The target is a dinitrogenase iron-molybdenum cofactor biosynthesis domain-containing protein from Bacillota.

Target sequence: MRIAIPVVSGEVFSPLANAEAFHFYEDDHGKIVREFLEPMEENGTDAAVGLLERYGIDALLCGTIDDTERTAVGMAGIMLFPGYSGKADDAALRFLSGSVVSDPNNHCNACGFKGACSLKDKGGCGGN

Starting nanobody, numbered sequentially along the chain: EVQLVESGGRLVRTGGSLRLSCAASGRTFSINLGGWFRQAPGKEREVVAAISIKKGTTWHADFVKGRFTISRDNAKNTVYLQMNSLKPEDTAVYYCAASNNYYVLTSAFDYWGQGTQVTVSS

Predicted structure:
Amino acid sequence: MRIAIPVVSGEVFSPLANAEAFHFYEDDHGKIVREFLEPMEENGTDAAVGLLERYGIDALLCGTIDDTERTAVGMAGIMLFPGYSGKADDAALRFLSGSVVSDPNNHCNACGFKGACSLKDKGGCGGN
Amino acid sequence: EVQLVESGGRLVRTGGSLRLSCAASGRTFSINLGGWFRQAPGKEREVVAAISIKKGTTWHADFVKGRFTISRDNAKNTVYLQMNSLKPEDTAVYYCAASNNYYVLTSAFDYWGQGTQVTVSS
């Protein structure tokens, strides 16, 4: 699996259109077997997605993502994992371990069906 | 509108295997992510695995890595969960989920099945 993280100074950066570079990680059975930094030579969402497509990226780890960026990345078929912050190397390791990042909008609506997904906040969404 | 129907949940012994199926119908051309979630009694619903419908890229939660495998058959509009080396701790209602979006968060899934019970006996 190939993973990309938009970075500024080695840290997860948003918006992805203005990142200095993408940090690429190649995973083999949960271990990083290759990584490198790919500078962005052009700004903008189209340039960023073009770079991701050129390198065959499967998953993008990001902090926040706006509707334009989300649509463009999604049309390339790249899975999005938002809610990351801090050092890109740490974010990549958390992702590869299979650790779940909490939804930044984690309220009763967070499950999309008023289910038990937010029980930890108040005993859940699940009053009805 | 999309409807999801899970099947395959049953009682199995510890160390056993099971395959869950999730058939999608309706406006399935808009689905970009498939996922499996589970909820044990008294616990919060948690993501088990996710798959990109377009690329086939998969992600698995740490507590199922190496034991469970998500897969898809786009011709059948179906997502599967192959569950191996089952433990009593895997006992839960398993929910299929799907999204028009591309991000893997519990809140990001738009469509949900009714659930299928998996029980792993000692």

All structures and outcomes described here come from computation, and none from measurement.

## Design 1: K55R

In the nanobody's CDR2, Lys55 forms a salt bridge with target Asp58, hydrogen-bonds to the Ile57 backbone and rests against Gly77. Arginine here is predicted to weaken binding. No reliable binding mode emerges, but since the charge is conserved, side-chain shape probably matters too. The starting nanobody remains the parent sequence, the best so far and the basis of the next design.

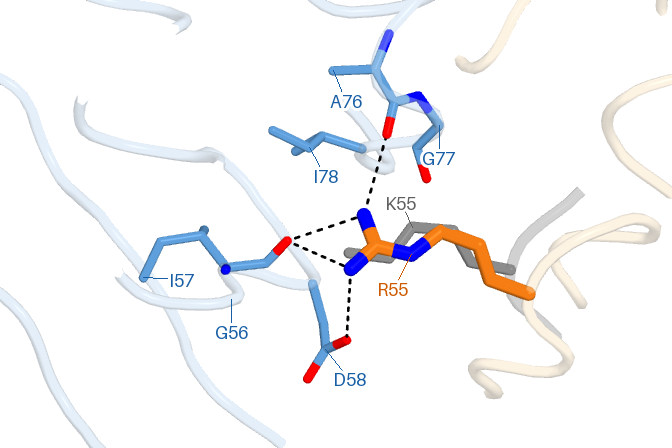
K55R near target Ile57, Asp58 and Gly77, with the old side chain gray, the new one orange and target residues blue. Throughout, dashed lines are the polar contacts of just the one model drawn; the discussion ignores those that don't recur across predictions.

## Design 2: S52R

Arginine replaces Ser52, a small CDR2 residue lying against target Met79. Predicted affinity is lower. The complex is too uncertain to read, though there may be little room for a long side chain.

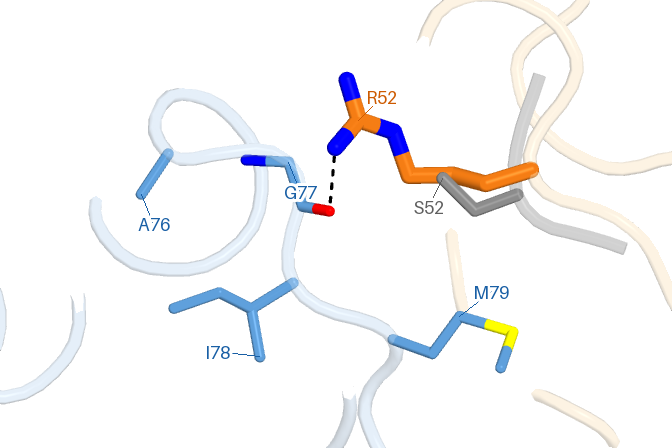
S52R beside target Gly77 and Met79.

## Design 3: K54R, Y102T, L105Q

Binder Lys54 only grazes target Met75. In CDR3, Tyr102 touches target Gly74 and pairs its backbone with that of Leu80, while binder Leu105 meets target Pro82 and Asp103. The combination is computed to be favorable and becomes the parent sequence.

The nanobody shifts, and its Arg54 hydrogen-bonds to the target's Met75 backbone and contacts Gly77. Thr102 keeps the tyrosine's contacts, adds target Gly77 and Ile78, and hydrogen-bonds to the Ile78 backbone. Gln105 makes only glancing contact, and binder Ser107 loses its hydrogen bond to target Asp103. The new bonds to the target's main chain may explain the gain, but no single substitution can be credited.

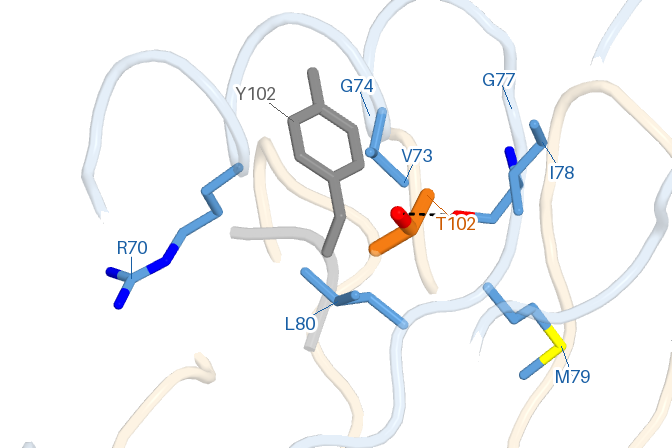
Y102T among target Gly74, Gly77, Ile78 and Leu80.

## Design 4: K55F

Phenylalanine replaces Lys55, which still pairs with target Asp58 and touches Gly77. Predicted binding is much weaker. The model gives no dependable structure, but a likely cause is that a nonpolar ring cannot complement the carboxylate.

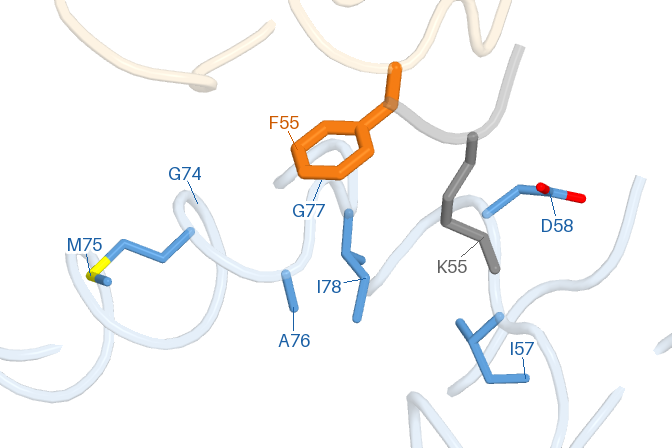
K55F near target Asp58 and Gly77.

## Design 5: K55W

The same lysine, the partner of target Asp58, becomes tryptophan. This design is far less likely to bind, by the model, and its placement is unresolved. The indole offers a hydrogen-bond donor, but presumably its bulk and lack of charge count for more.

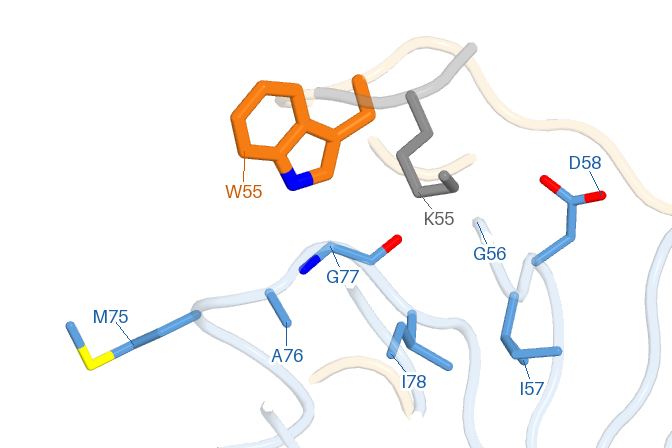
K55W near target Asp58, Ala76 and Gly77.

## Design 6: K55N

Asparagine puts a short, neutral amide where Lys55 meets target Asp58 and Gly77. The substitution is computed to be unfavorable. Its contacts cannot be assigned, although the milder penalty relative to the aromatics suggests that a small polar group is less disruptive.

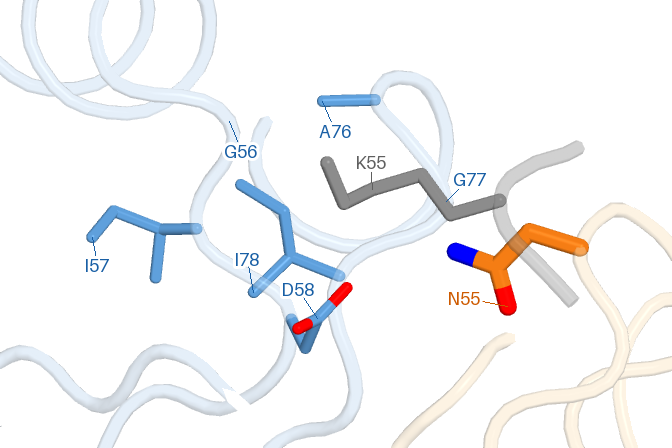
K55N beside target Ile57 and Asp58.

## Design 7: K55R, T57V, W59A

Three CDR2 residues change together. Lys55 and Thr57 both bond to target Asp58, with the threonine also touching Met79, and Trp59 lies against target Phe81, Phe95, Gly98 and Val100. Predicted affinity is far lower, and no trustworthy complex results. Stripping the indole from a hydrophobic patch is plausibly costly, but this cannot be separated from losing the threonine hydroxyl and the lysine.

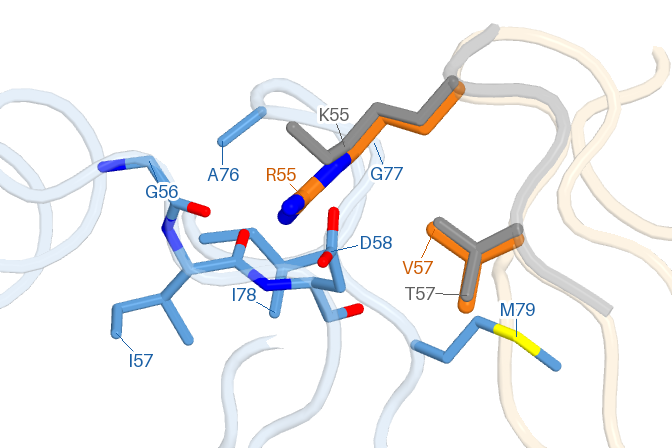
K55R and T57V laid onto the parent's pose, near target Asp58 and Met79.

## Design 8: Y103V

Valine replaces Tyr103 of CDR3, which contacts target Ile65, Arg70, Leu80 and Pro82. Predicted binding is much stronger, and the substitution joins the parent sequence.

Val103 gives up Ile65 but keeps the other partners. The nanobody resettles, bringing its Thr106 against target Asn106 and letting its Ser107 hydrogen-bond to target Asp103 through both backbone and side chain. The compact valine probably satisfies the nonpolar site while allowing the rest of the loop to seat more closely. A substitution can thus help through its neighbors even as it touches less itself.

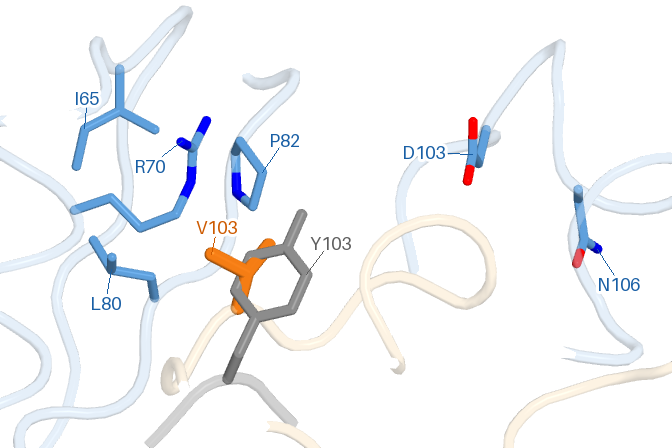
Y103V among target Ile65, Arg70, Leu80 and Pro82.

## Design 9: T57I

Binder Thr57 hydrogen-bonds to target Asp58 and leans on Met79. Isoleucine is predicted to weaken binding. It touches both residues but cannot form the bond, which suggests that the hydroxyl matters. Nearby, binder Arg54 loses its packing, and Lys55 trades its bond to the target's Ile57 backbone for one to Ala76.

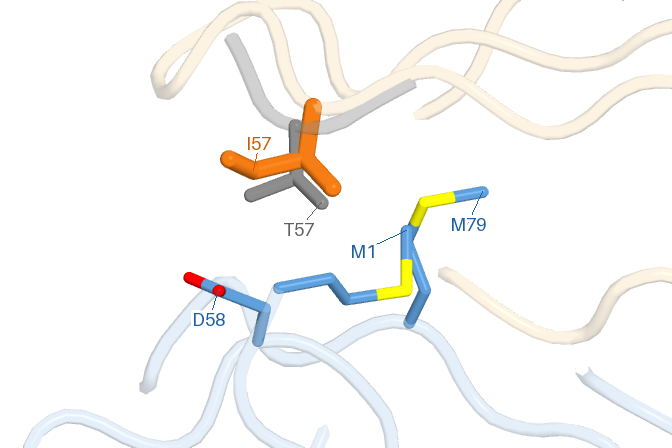
T57I beside target Met1, Asp58 and Met79.

## Design 10: S52R

In the current parent sequence, Ser52 hydrogen-bonds to the backbone of target Gly77. Arginine is computed to be strongly unfavorable. It keeps that bond and adds packing against Gly77 and Met79, but the nanobody moves: Arg54 leaves target Met75 and Gly77, and Lys55 loses its bond to Ile57. The larger residue appears to gain contacts at its neighbors' expense.

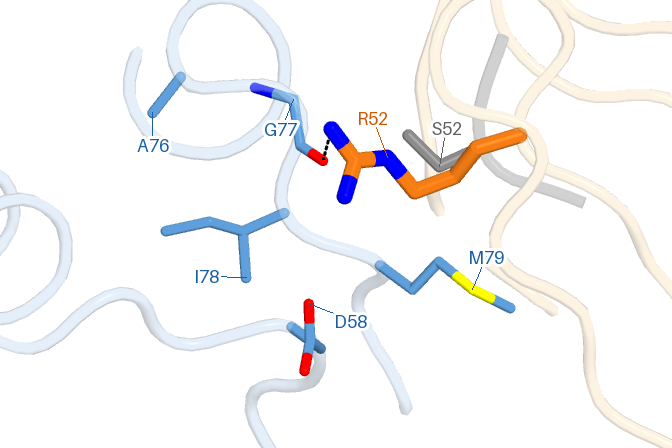
S52R near target Asp58, Gly77 and Met79.

## Design 11: I51W, V103G, T106H

Binder Ile51 merely brushes target Met79, Val103 sits against target Arg70, Leu80 and Pro82, and Thr106 meets target Asn106. With all three replaced, predicted binding is far weaker. The geometry is uncertain. Glycine could remove packing and loosen CDR3, and tryptophan could crowd the base of CDR2, but neither effect is isolated.

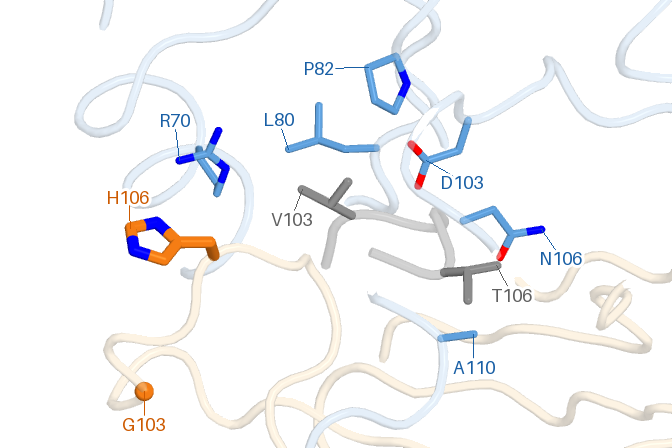
T106H and V103G laid onto the parent's pose, near target Arg70, Pro82 and Asn106.

## Design 12: K55N

Asparagine again replaces Lys55, which now bonds to the target's Ile57 backbone as well as to Asp58. Predicted affinity is lower. In a shifted complex, Asn55 makes only a hydrogen bond to the backbone of target Gly77, apparently a poor exchange for lysine's reach and charge.

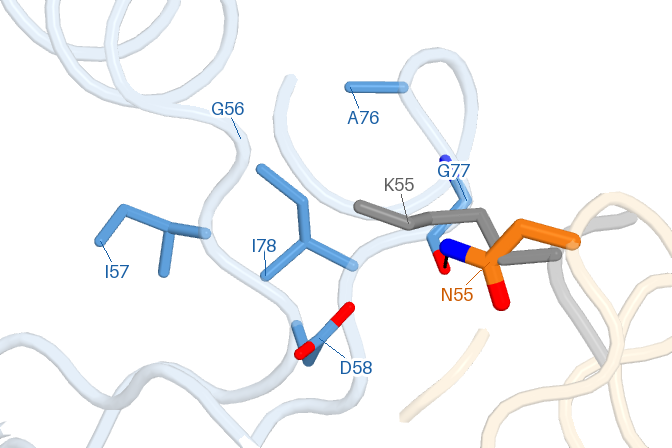
K55N with target Ile57, Asp58 and Gly77.

## Design 13: I51P

Proline replaces Ile51, whose contact with target Met79 is marginal. By the model, the design is much less likely to bind, and no clear binding mode is found. Interface contacts do not explain this. Proline may distort the strand that leads into the CDR2 loop.

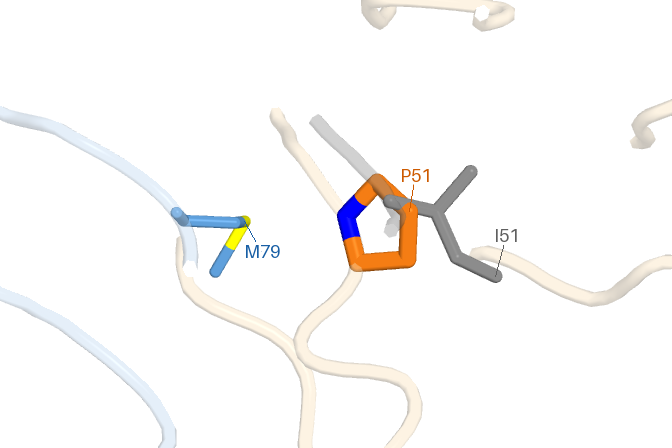
I51P laid onto the parent's pose, near target Met79.

## Design 14: V103I, Q105L, T106E

In CDR3, Val103 touches target Arg70, Leu80 and Pro82, Gln105 touches target Pro82 and Asp103, and Thr106 touches target Asn106. Predicted affinity is essentially unchanged, and the parent sequence is retained.

Despite a shift, Ile103 keeps valine's partners and Leu105 keeps Pro82. Glu106 finds no stable partner, and the backbone of binder Ser107 releases target Asp103. This stretch seems tolerant, although opposing effects could be cancelling.

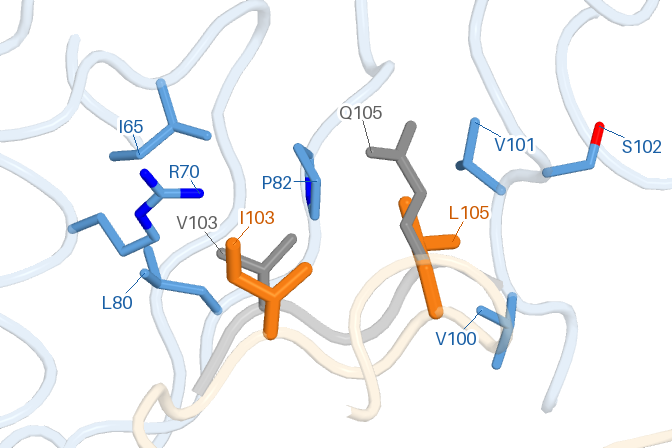
V103I and Q105L near target Arg70, Leu80 and Pro82.

## Design 15: T57R

Arginine replaces Thr57, the hydrogen-bond partner of target Asp58 and a neighbor of Met79. Predicted binding is weaker. Arg57 forms a salt bridge with Asp58 and bonds to the target backbone at Ala76 and Gly77, but leaves Met79. As the nanobody shifts, its Lys55 loses both its own salt bridge and its bond to target Ile57. The added charge seems to compete for a carboxylate that already has a partner.

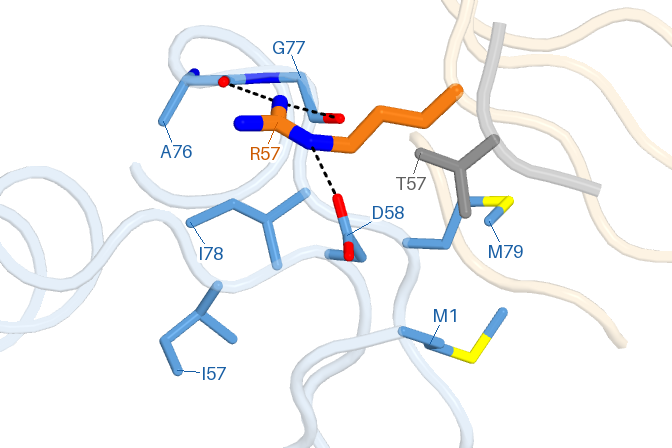
T57R among target Asp58, Ala76, Gly77 and Met79.

## Design 16: K55F, T102Q, Q105R

Binder Lys55 pairs with target Asp58, Thr102 bonds to the target backbone at Ile78 and Leu80, and Gln105 rests on target Pro82 and Asp103. The substitutions are together computed to be highly unfavorable, with no reliable structure. K55F was very costly alone in an earlier parent and may suffice here, so little can be concluded about the other two.

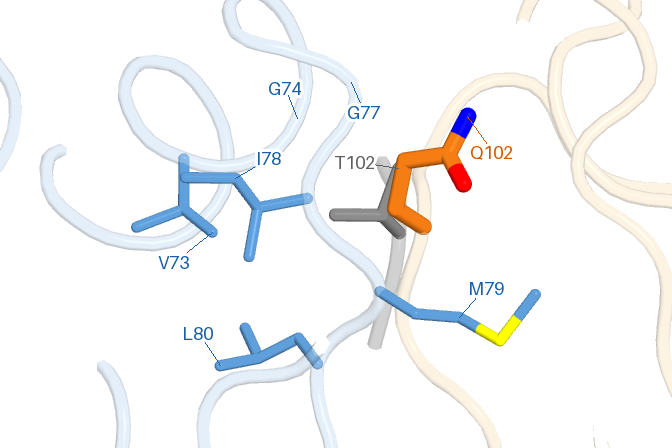
T102Q near target Gly74, Ile78 and Leu80.

## Design 17: T102M, Q105I, T106M

Three polar CDR3 residues become hydrophobic: Thr102, which bonds to the target's Ile78 backbone, Gln105 beside target Pro82 and Asp103, and Thr106 beside target Asn106. Predicted affinity is lower.

In the shifted complex, Met102 reaches target Met79 but loses the Ile78 bond. Ile105 keeps only Pro82, and Met106 makes no lasting contact. Binder Ser52 loses its bond to target Gly77, while Arg54 swaps its packing for a bond to the Met75 backbone. The lost polar interactions may together account for the decline.

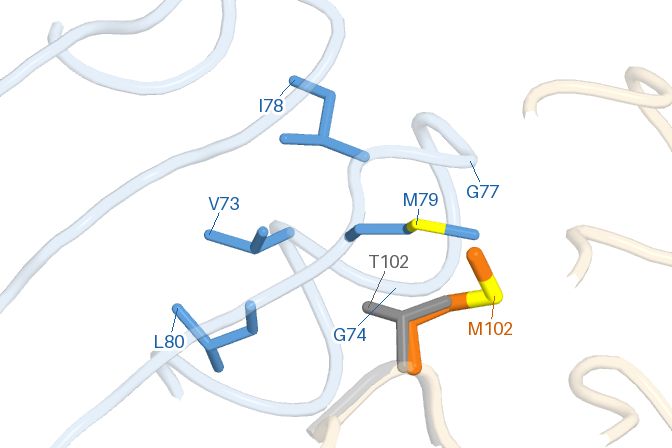
T102M beside target Gly74, Ile78 and Met79.

## Design 18: T102L

Leucine replaces Thr102, which fits against target Gly74, Gly77 and Ile78. This single substitution is predicted to weaken binding. Leu102 retains that packing and the backbone pairing with Leu80, and adds Met79, but the hydrogen bond to Ile78 disappears. Binder Ser52 and Arg54 also lose their contacts. Threonine's hydroxyl and small size probably suit this site better than extra hydrophobic surface does.

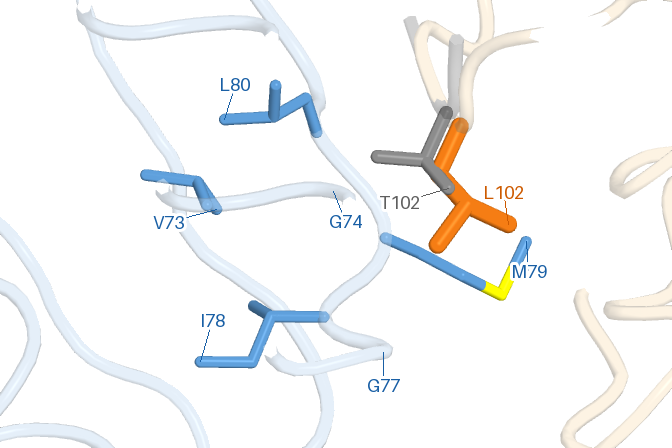
T102L among target Gly74, Gly77, Ile78 and Met79.

## What the predictions favor

The best sequence overall is design 8, which carries K54R, Y102T, Y103V and L105Q. Its complex is modelled with confidence, and its predicted binding is much stronger than that of the starting nanobody.

Final sequence: EVQLVESGGRLVRTGGSLRLSCAASGRTFSINLGGWFRQAPGKEREVVAAISIRKGTTWHADFVKGRFTISRDNAKNTVYLQMNSLKPEDTAVYYCAASNNTVVQTSAFDYWGQGTQVTVSS

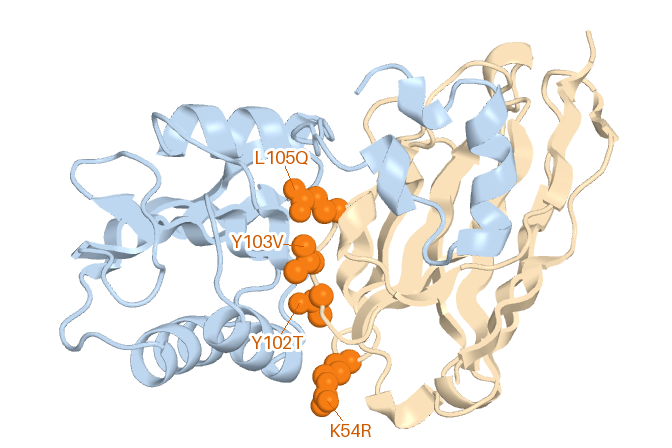
The final complex, with the target pale blue, the binder pale orange and side chains that differ from the start as orange spheres.

Around target Asp58, the predictions favor lysine at binder position 55 for the salt bridge and threonine at 57 for the hydrogen bond, with a small serine at 52 facing the target's Gly77 backbone. Binder Trp59 covers the hydrophobic patch around target Phe81 and Phe95, and Arg54 lies against target Met75 and Gly77, although neither is tested alone.

In CDR3, the backbones of Thr102 and Val104 pair with the target strand at Leu80. The predictions favor a small hydroxyl-bearing side chain at 102 and a compact aliphatic one at 103, while 105 and 106 appear more permissive. They argue against replacing Lys55, even with arginine, and against arginine at 52 or 57, proline at 51, and hydrophobic replacements for the threonines at 57 and 102. On this surface, a new contact seems to be worth little if it displaces those of neighboring residues.